# Side-chain choices in a minibinder for a SiaC family protein

The target is a bacterial protein containing a SiaC family regulatory phosphoprotein domain.

Target sequence: MENLRIERRRDSLGVVFDAETGILTMTGSSYPENPVEFFAPLYAWLKTFIATVNRPLIVNITISYLNTSSSKCLLDFLEILDKHYEAGGSVTVNWHYEEGDEDMLETGEELCEDLLLPYQLILLPK

Starting minibinder, 78 residues: SDPEERTLKQFDDLENELVQFLRDVAAEKGVSEESRIFKSLRRLIPMSLFRVLRYSADINEAREVAEELKEIVRRALQ

The site is mostly helical. It includes target V36, the stretch from target T68 to D76, and an acidic stretch from target E102 to L111, bordered by target loop residues N34, Y65, N67 and D114.

Every structure and outcome here reflects a computational prediction of the interface, not a laboratory measurement. Each round mutates the template, meaning the best design so far. Residues belong to the binder unless marked as the target's.

## Round 1: L8->H

Q: Does L8->H weaken or strengthen the predicted grip?

A: It strengthens it greatly. In helix 1, leucine rests against target S69. Histidine hydrogen-bonds to that serine, replacing a bond from D12, and also reaches target V36 and K72. A polar ring seems to suit this partly polar patch. H8 joins the template.

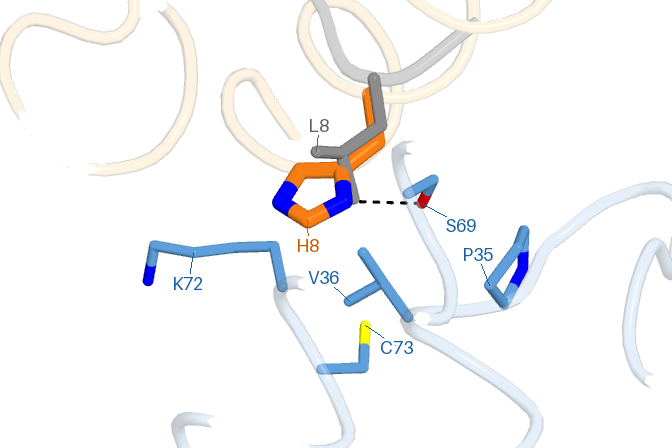
L8->H near target V36, S69 and K72, with the old side chain gray, the new one orange and target residues blue. These views use one predicted model apiece and draw its polar contacts as dashes; a bond that most other predictions lack is treated as absent in the text.

## Round 2: H8->S

Q: Which way does predicted affinity move with H8->S?

A: Sharply downward. Serine only grazes target V36 and S69 and loses target K72, while the hydrogen bond returns to D12. Polarity without reach is apparently not enough, and H8 stays.

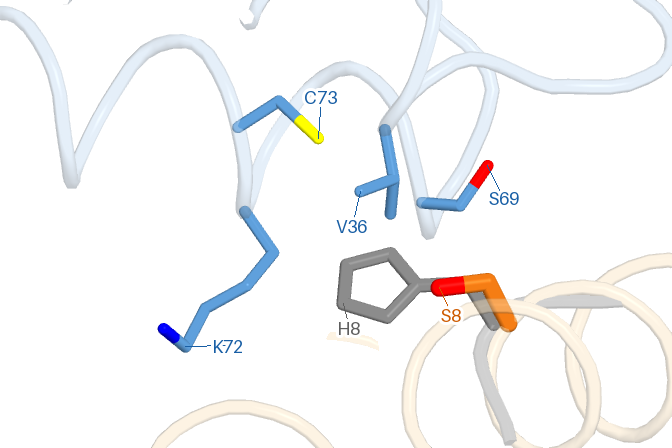
H8->S beside target V36, S69 and K72.

## Round 3: L49->Y

Q: Can I order L49->Y without expecting to lose binding?

A: No, predicted binding drops steeply. L49, in helix 2, hardly meets target T68, whereas tyrosine packs against it. That added contact does not explain the loss. The template keeps leucine.

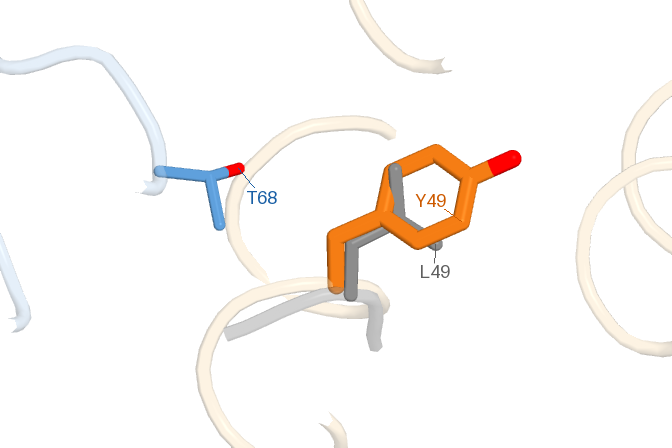
L49->Y next to target T68.

## Round 4: L49->S

Q: Does L49->S hurt binding?

A: Yes, badly, in the prediction. Serine sits closer against target T68, and the hydrogen bond to target S69 passes from H8 to D12. Leucine, which stays, may support the binder's own helices better than a small polar residue can.

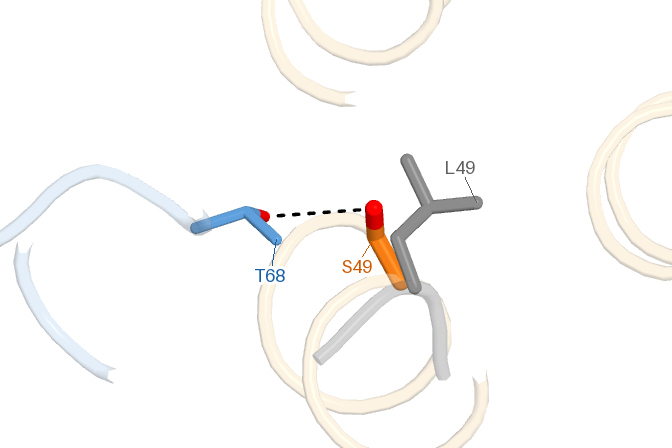
L49->S next to target T68.

## Round 5: L53->W

Q: What does L53->W do to binding?

A: It impairs modelled binding. Tryptophan keeps leucine's contacts with target T68 and K72 and adds target S69. R42 and P46 gain packing against target Y65, but E4 and E5 lose theirs against target V36. The bulky ring may favor one end of the interface at the other's expense. L53 stays.

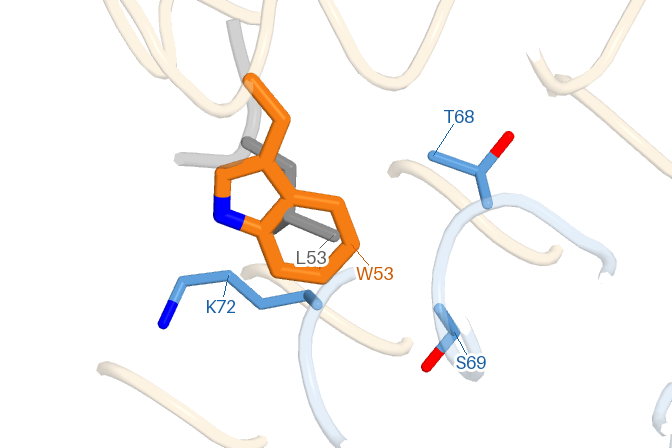
L53->W among target T68, S69 and K72.

## Round 6: R54->P

Q: Is the predicted grip weaker or stronger with R54->P?

A: Much weaker. Arginine lies against target L75 and forms a salt bridge with target D114. Proline trades both for contact with target K72 and may also distort helix 2. R54 is retained.

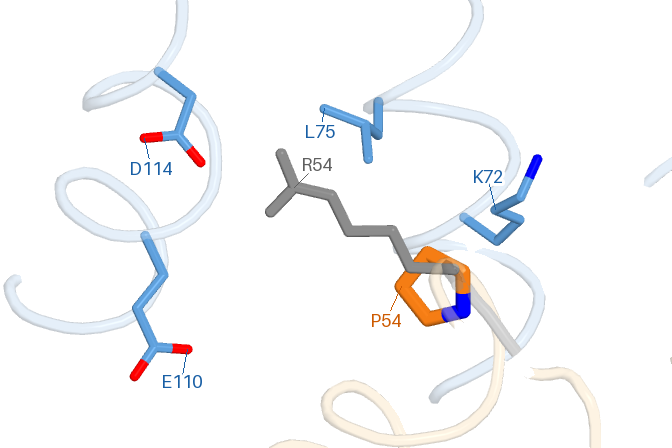
R54->P with target K72, L75, E110 and D114.

## Round 7: F50->W

Q: Where does F50->W take the computed affinity?

A: Far lower. Phenylalanine nestles among target S71, K72, L75, E110 and L111. Tryptophan loses target E110 and picks up target T68, while the binder shifts and E5 loses its hydrogen bond to target N34. The larger ring probably fits this pocket poorly, and F50 remains.

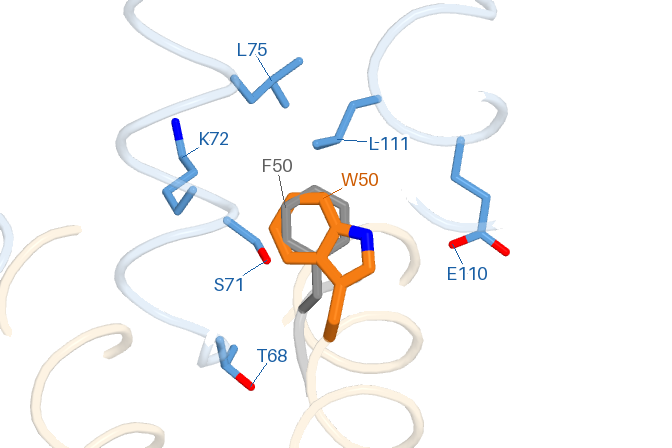
F50->W among target T68, S71, K72, L75, E110 and L111.

## Round 8: E5->T

Q: Can I make E5->T without sacrificing binding?

A: No, binding is expected to drop. Glutamate hydrogen-bonds to target N34 and packs against both it and target V36. Threonine, probably too short, merely brushes them, and H8 cedes its hydrogen bond to D12. E5 stays.

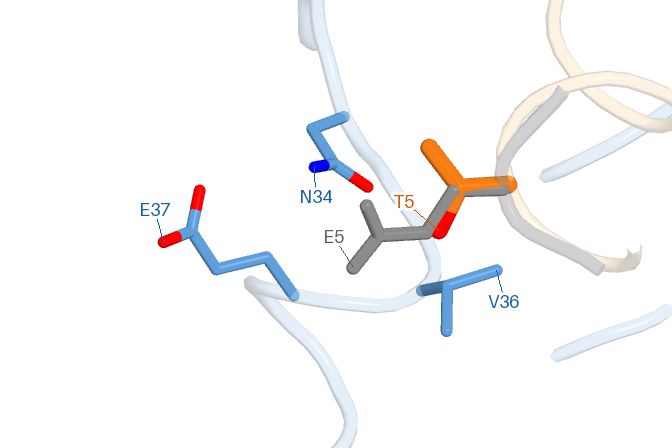
E5->T near target N34, V36 and E37.

## Round 9: D2->T

Q: Does D2->T harm predicted binding?

A: No, it helps. Neither residue at this loop position makes lasting contact with the target, so the contacts offer no explanation. The template now carries T2 and H8.

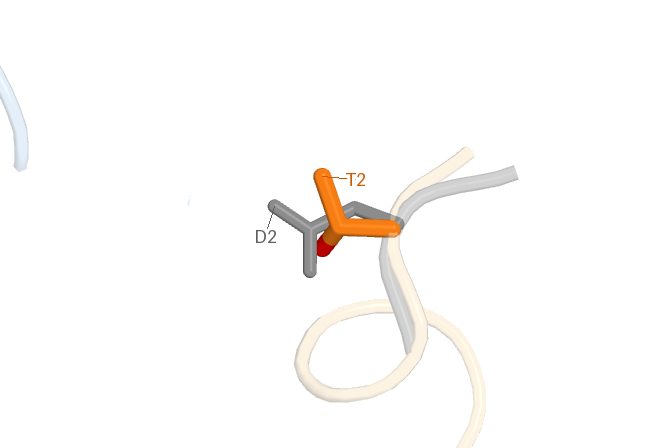
D2->T, with no target residue near enough to draw.

## Round 10: E15->H

Q: How does E15->H affect binding?

A: It impairs predicted binding. Glutamate, in helix 1, hydrogen-bonds to both the backbone and side chain of target T68. Histidine makes neither bond and only skims target Y65 and T68. A carboxylate seems better shaped for this double bond-accepting role, and E15 is kept.

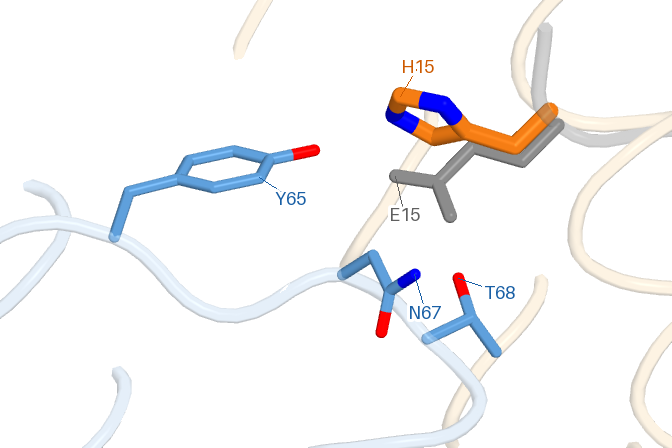
E15->H near target Y65, N67 and T68.

## Round 11: E5->H

Q: Does E5->H loosen or tighten the modelled grip?

A: It loosens it. Histidine preserves the hydrogen bond and packing with target N34 but loses target V36, and D12 again takes over H8's hydrogen bond. Together with threonine, this suggests that position 5 needs to engage both target neighbors. E5 stays.

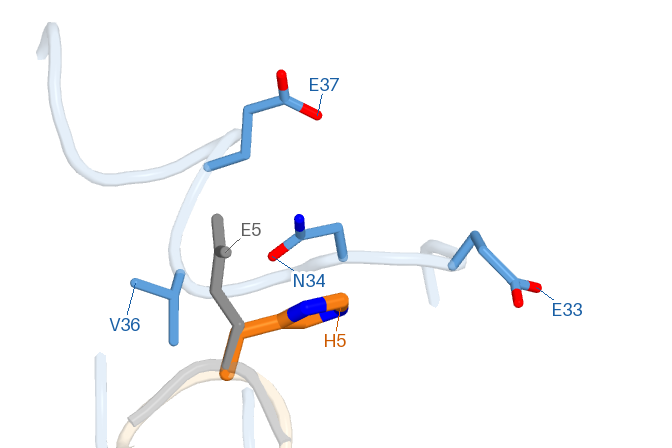
E5->H near target E33, N34, V36 and E37.

## Round 12: L49->Y

Q: Which way does predicted affinity move with L49->Y on the current template?

A: It stays about level. Tyrosine again turns a glancing contact with target T68 into packing. The template differs from round 3 only by D2->T, and the contacts do not explain the different outcome. Tyrosine is at best tolerated and is not carried forward.

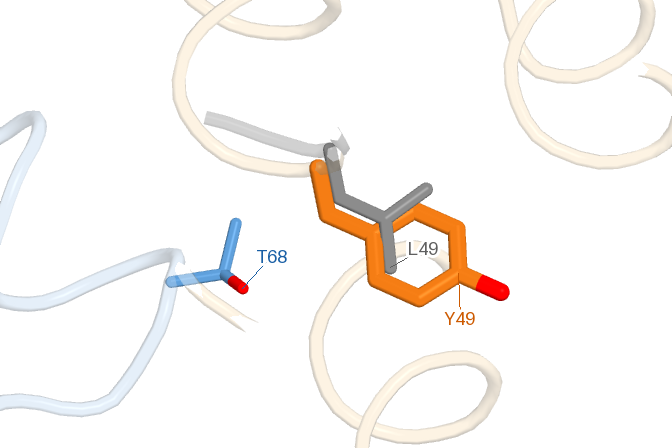
L49->Y beside target T68.

## Round 13: L49->N

Q: Can I order L49->N and expect binding to hold?

A: No, predicted binding falls heavily. Asparagine loses even the light touch on target T68. The binder repositions, with R42 meeting target Y65 while E4 and E5 lose contacts with target V36 and N34, respectively. As with serine, lost hydrophobic support within the binder may be responsible. L49 remains.

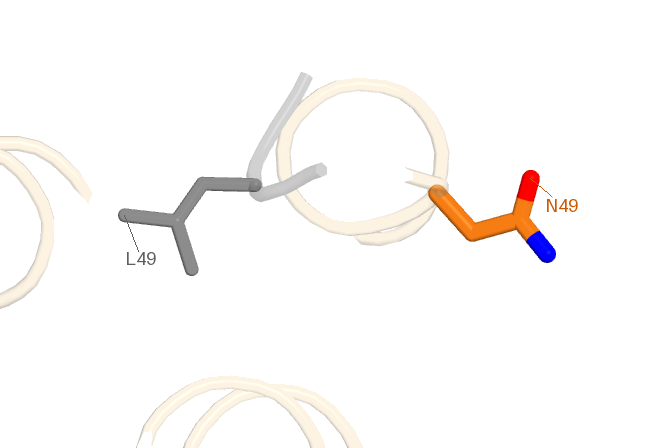
L49->N, with the old binder laid onto the new pose and no target residue near enough to draw.

## Round 14: L53->G

Q: Does L53->G hurt modelled binding?

A: Yes, severely, and the prediction cannot place the binder reliably. Glycine removes the side chain that lies against target T68 and K72, and it tends to destabilize helices. Either effect could contribute. The template keeps L53.

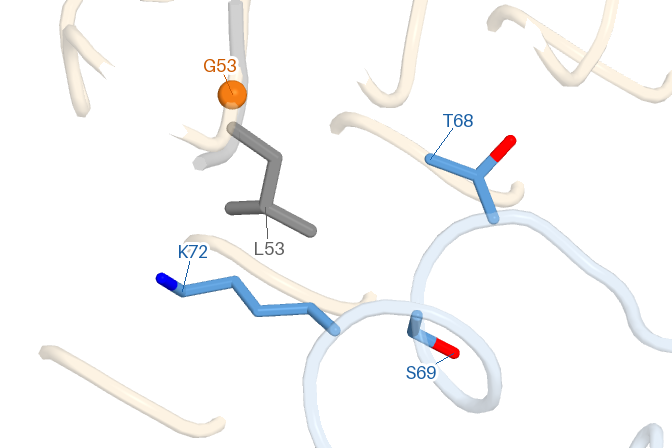
L53->G with target T68, S69 and K72.

## Round 15: R42->K

Q: What does R42->K do to binding?

A: It leaves predicted binding essentially unchanged. Arginine, in helix 2, only grazes target Y65, and lysine has no consistent partner. H8's hydrogen bond to target S69 passes to D12 here too, so that swap alone is unlikely to explain earlier losses. R42 stays.

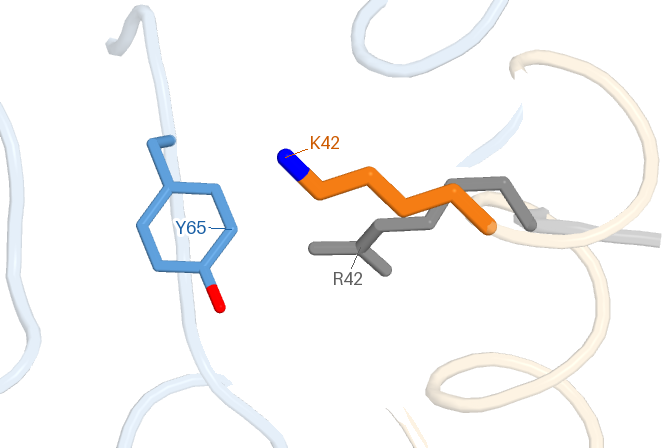
R42->K near target Y65.

## Round 16: H8->L

Q: Does H8->L weaken or strengthen the predicted grip?

A: It weakens it. Leucine contacts target S69 and K72 but misses target V36 and leaves the hydrogen bond to D12. E5 also loses packing against target N34. The direction agrees with round 1, though the gap is smaller, and H8 is kept.

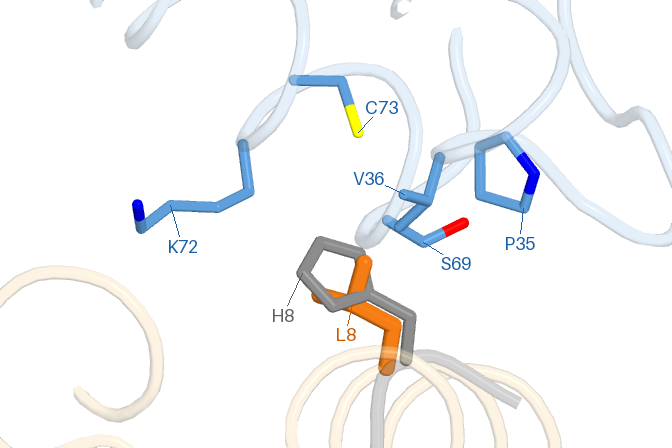
H8->L near target V36, S69 and K72.

## Round 17: R54->W

Q: In which direction does R54->W move computed affinity?

A: Steeply downward. Tryptophan keeps contact with target L75 and adds target K72, but cannot form the salt bridge to target D114. Extra packing appears to be a poor substitute for positive charge. R54 remains.

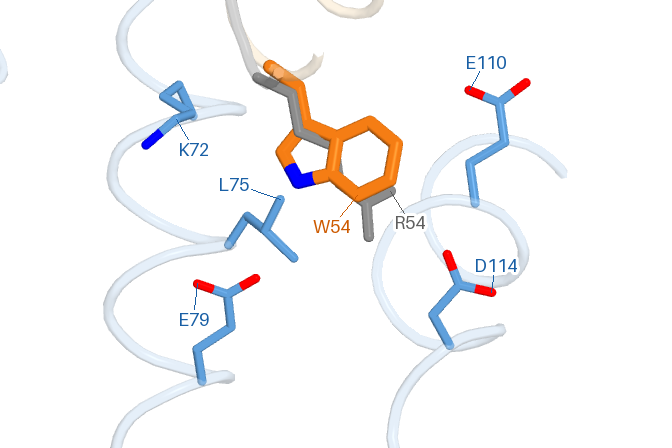
R54->W with target K72, L75, E110 and D114.

## Round 18: R54->E

Q: Can I use R54->E without losing binding?

A: No, a large loss is predicted, and no dependable bound arrangement emerges. Glutamate puts a negative charge where arginine pairs with target D114, close to target E79 and E110, so repulsion is a plausible cause. The template is unchanged.

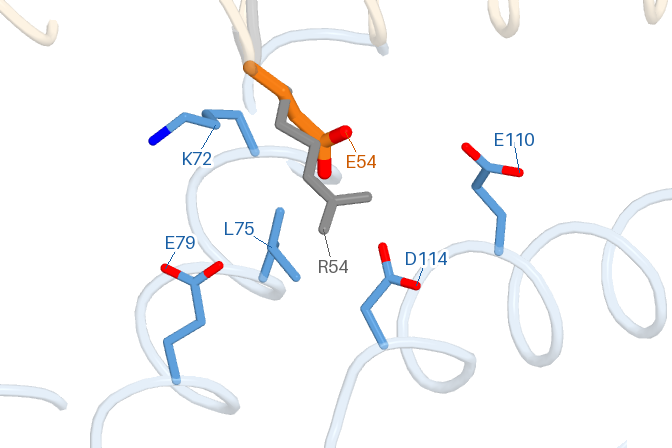
R54->E laid onto the earlier design's pose, with target L75, E79, E110 and D114.

## Round 19: P46->A

Q: Does P46->A hurt binding?

A: No, predicted binding improves. Both residues only brush target T68, but R42 now hydrogen-bonds to target Y65 and R54 adds a salt bridge to target E110. Alanine may let helix 2 adopt a more regular shape that positions both arginines better. A46 joins the template.

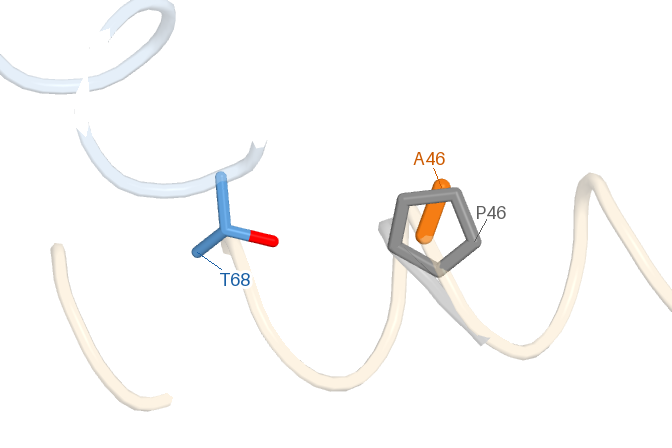
P46->A near target T68.

## The best design: D2->T + L8->H + P46->A

This design ranks highest, with far better predicted binding than the start and a confidently modelled interface.

Final sequence: STPEERTHKQFDDLENELVQFLRDVAAEKGVSEESRIFKSLRRLIAMSLFRVLRYSADINEAREVAEELKEIVRRALQ

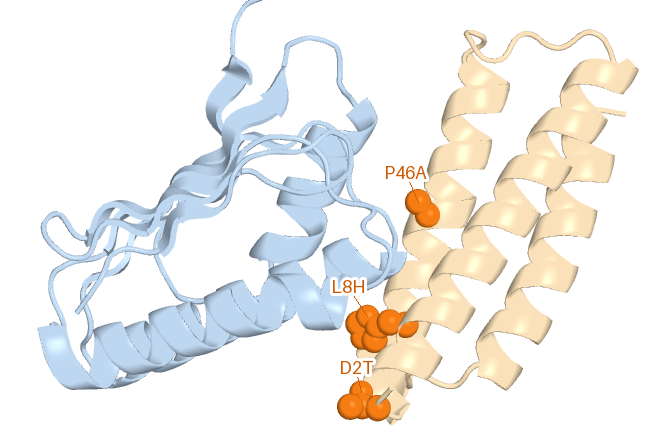
The final complex, with the target pale blue, the binder pale orange and side chains that differ from the start as orange spheres.

## What this target wants from a binder

On helix 1, the predictions favor polar side chains that both pack and hydrogen-bond: E5 at target N34 and V36, H8 among target V36, S69 and K72, and E15 at target T68. F11 and D12 also contact the region around target T68 and S69, although no round varies them.

On helix 2, they favor well-sized hydrophobic residues flanked by positive charge. F50 sits between two target helices, L53 covers target T68 and K72, and R54 pairs with target E110 and D114. R36, R43 and R51, also unvaried, add salt bridges along the target's acidic stretch. Where direct contact is slight or absent, the predictions prefer threonine to aspartate at position 2 and alanine to proline at 46, while nothing tried beats leucine at 49.

The predictions argue against tryptophan at 50, 53 or 54, glycine at 53, proline or negative charge at 54, small polar residues at 5, 8 or 49, and histidine in place of E5 or E15.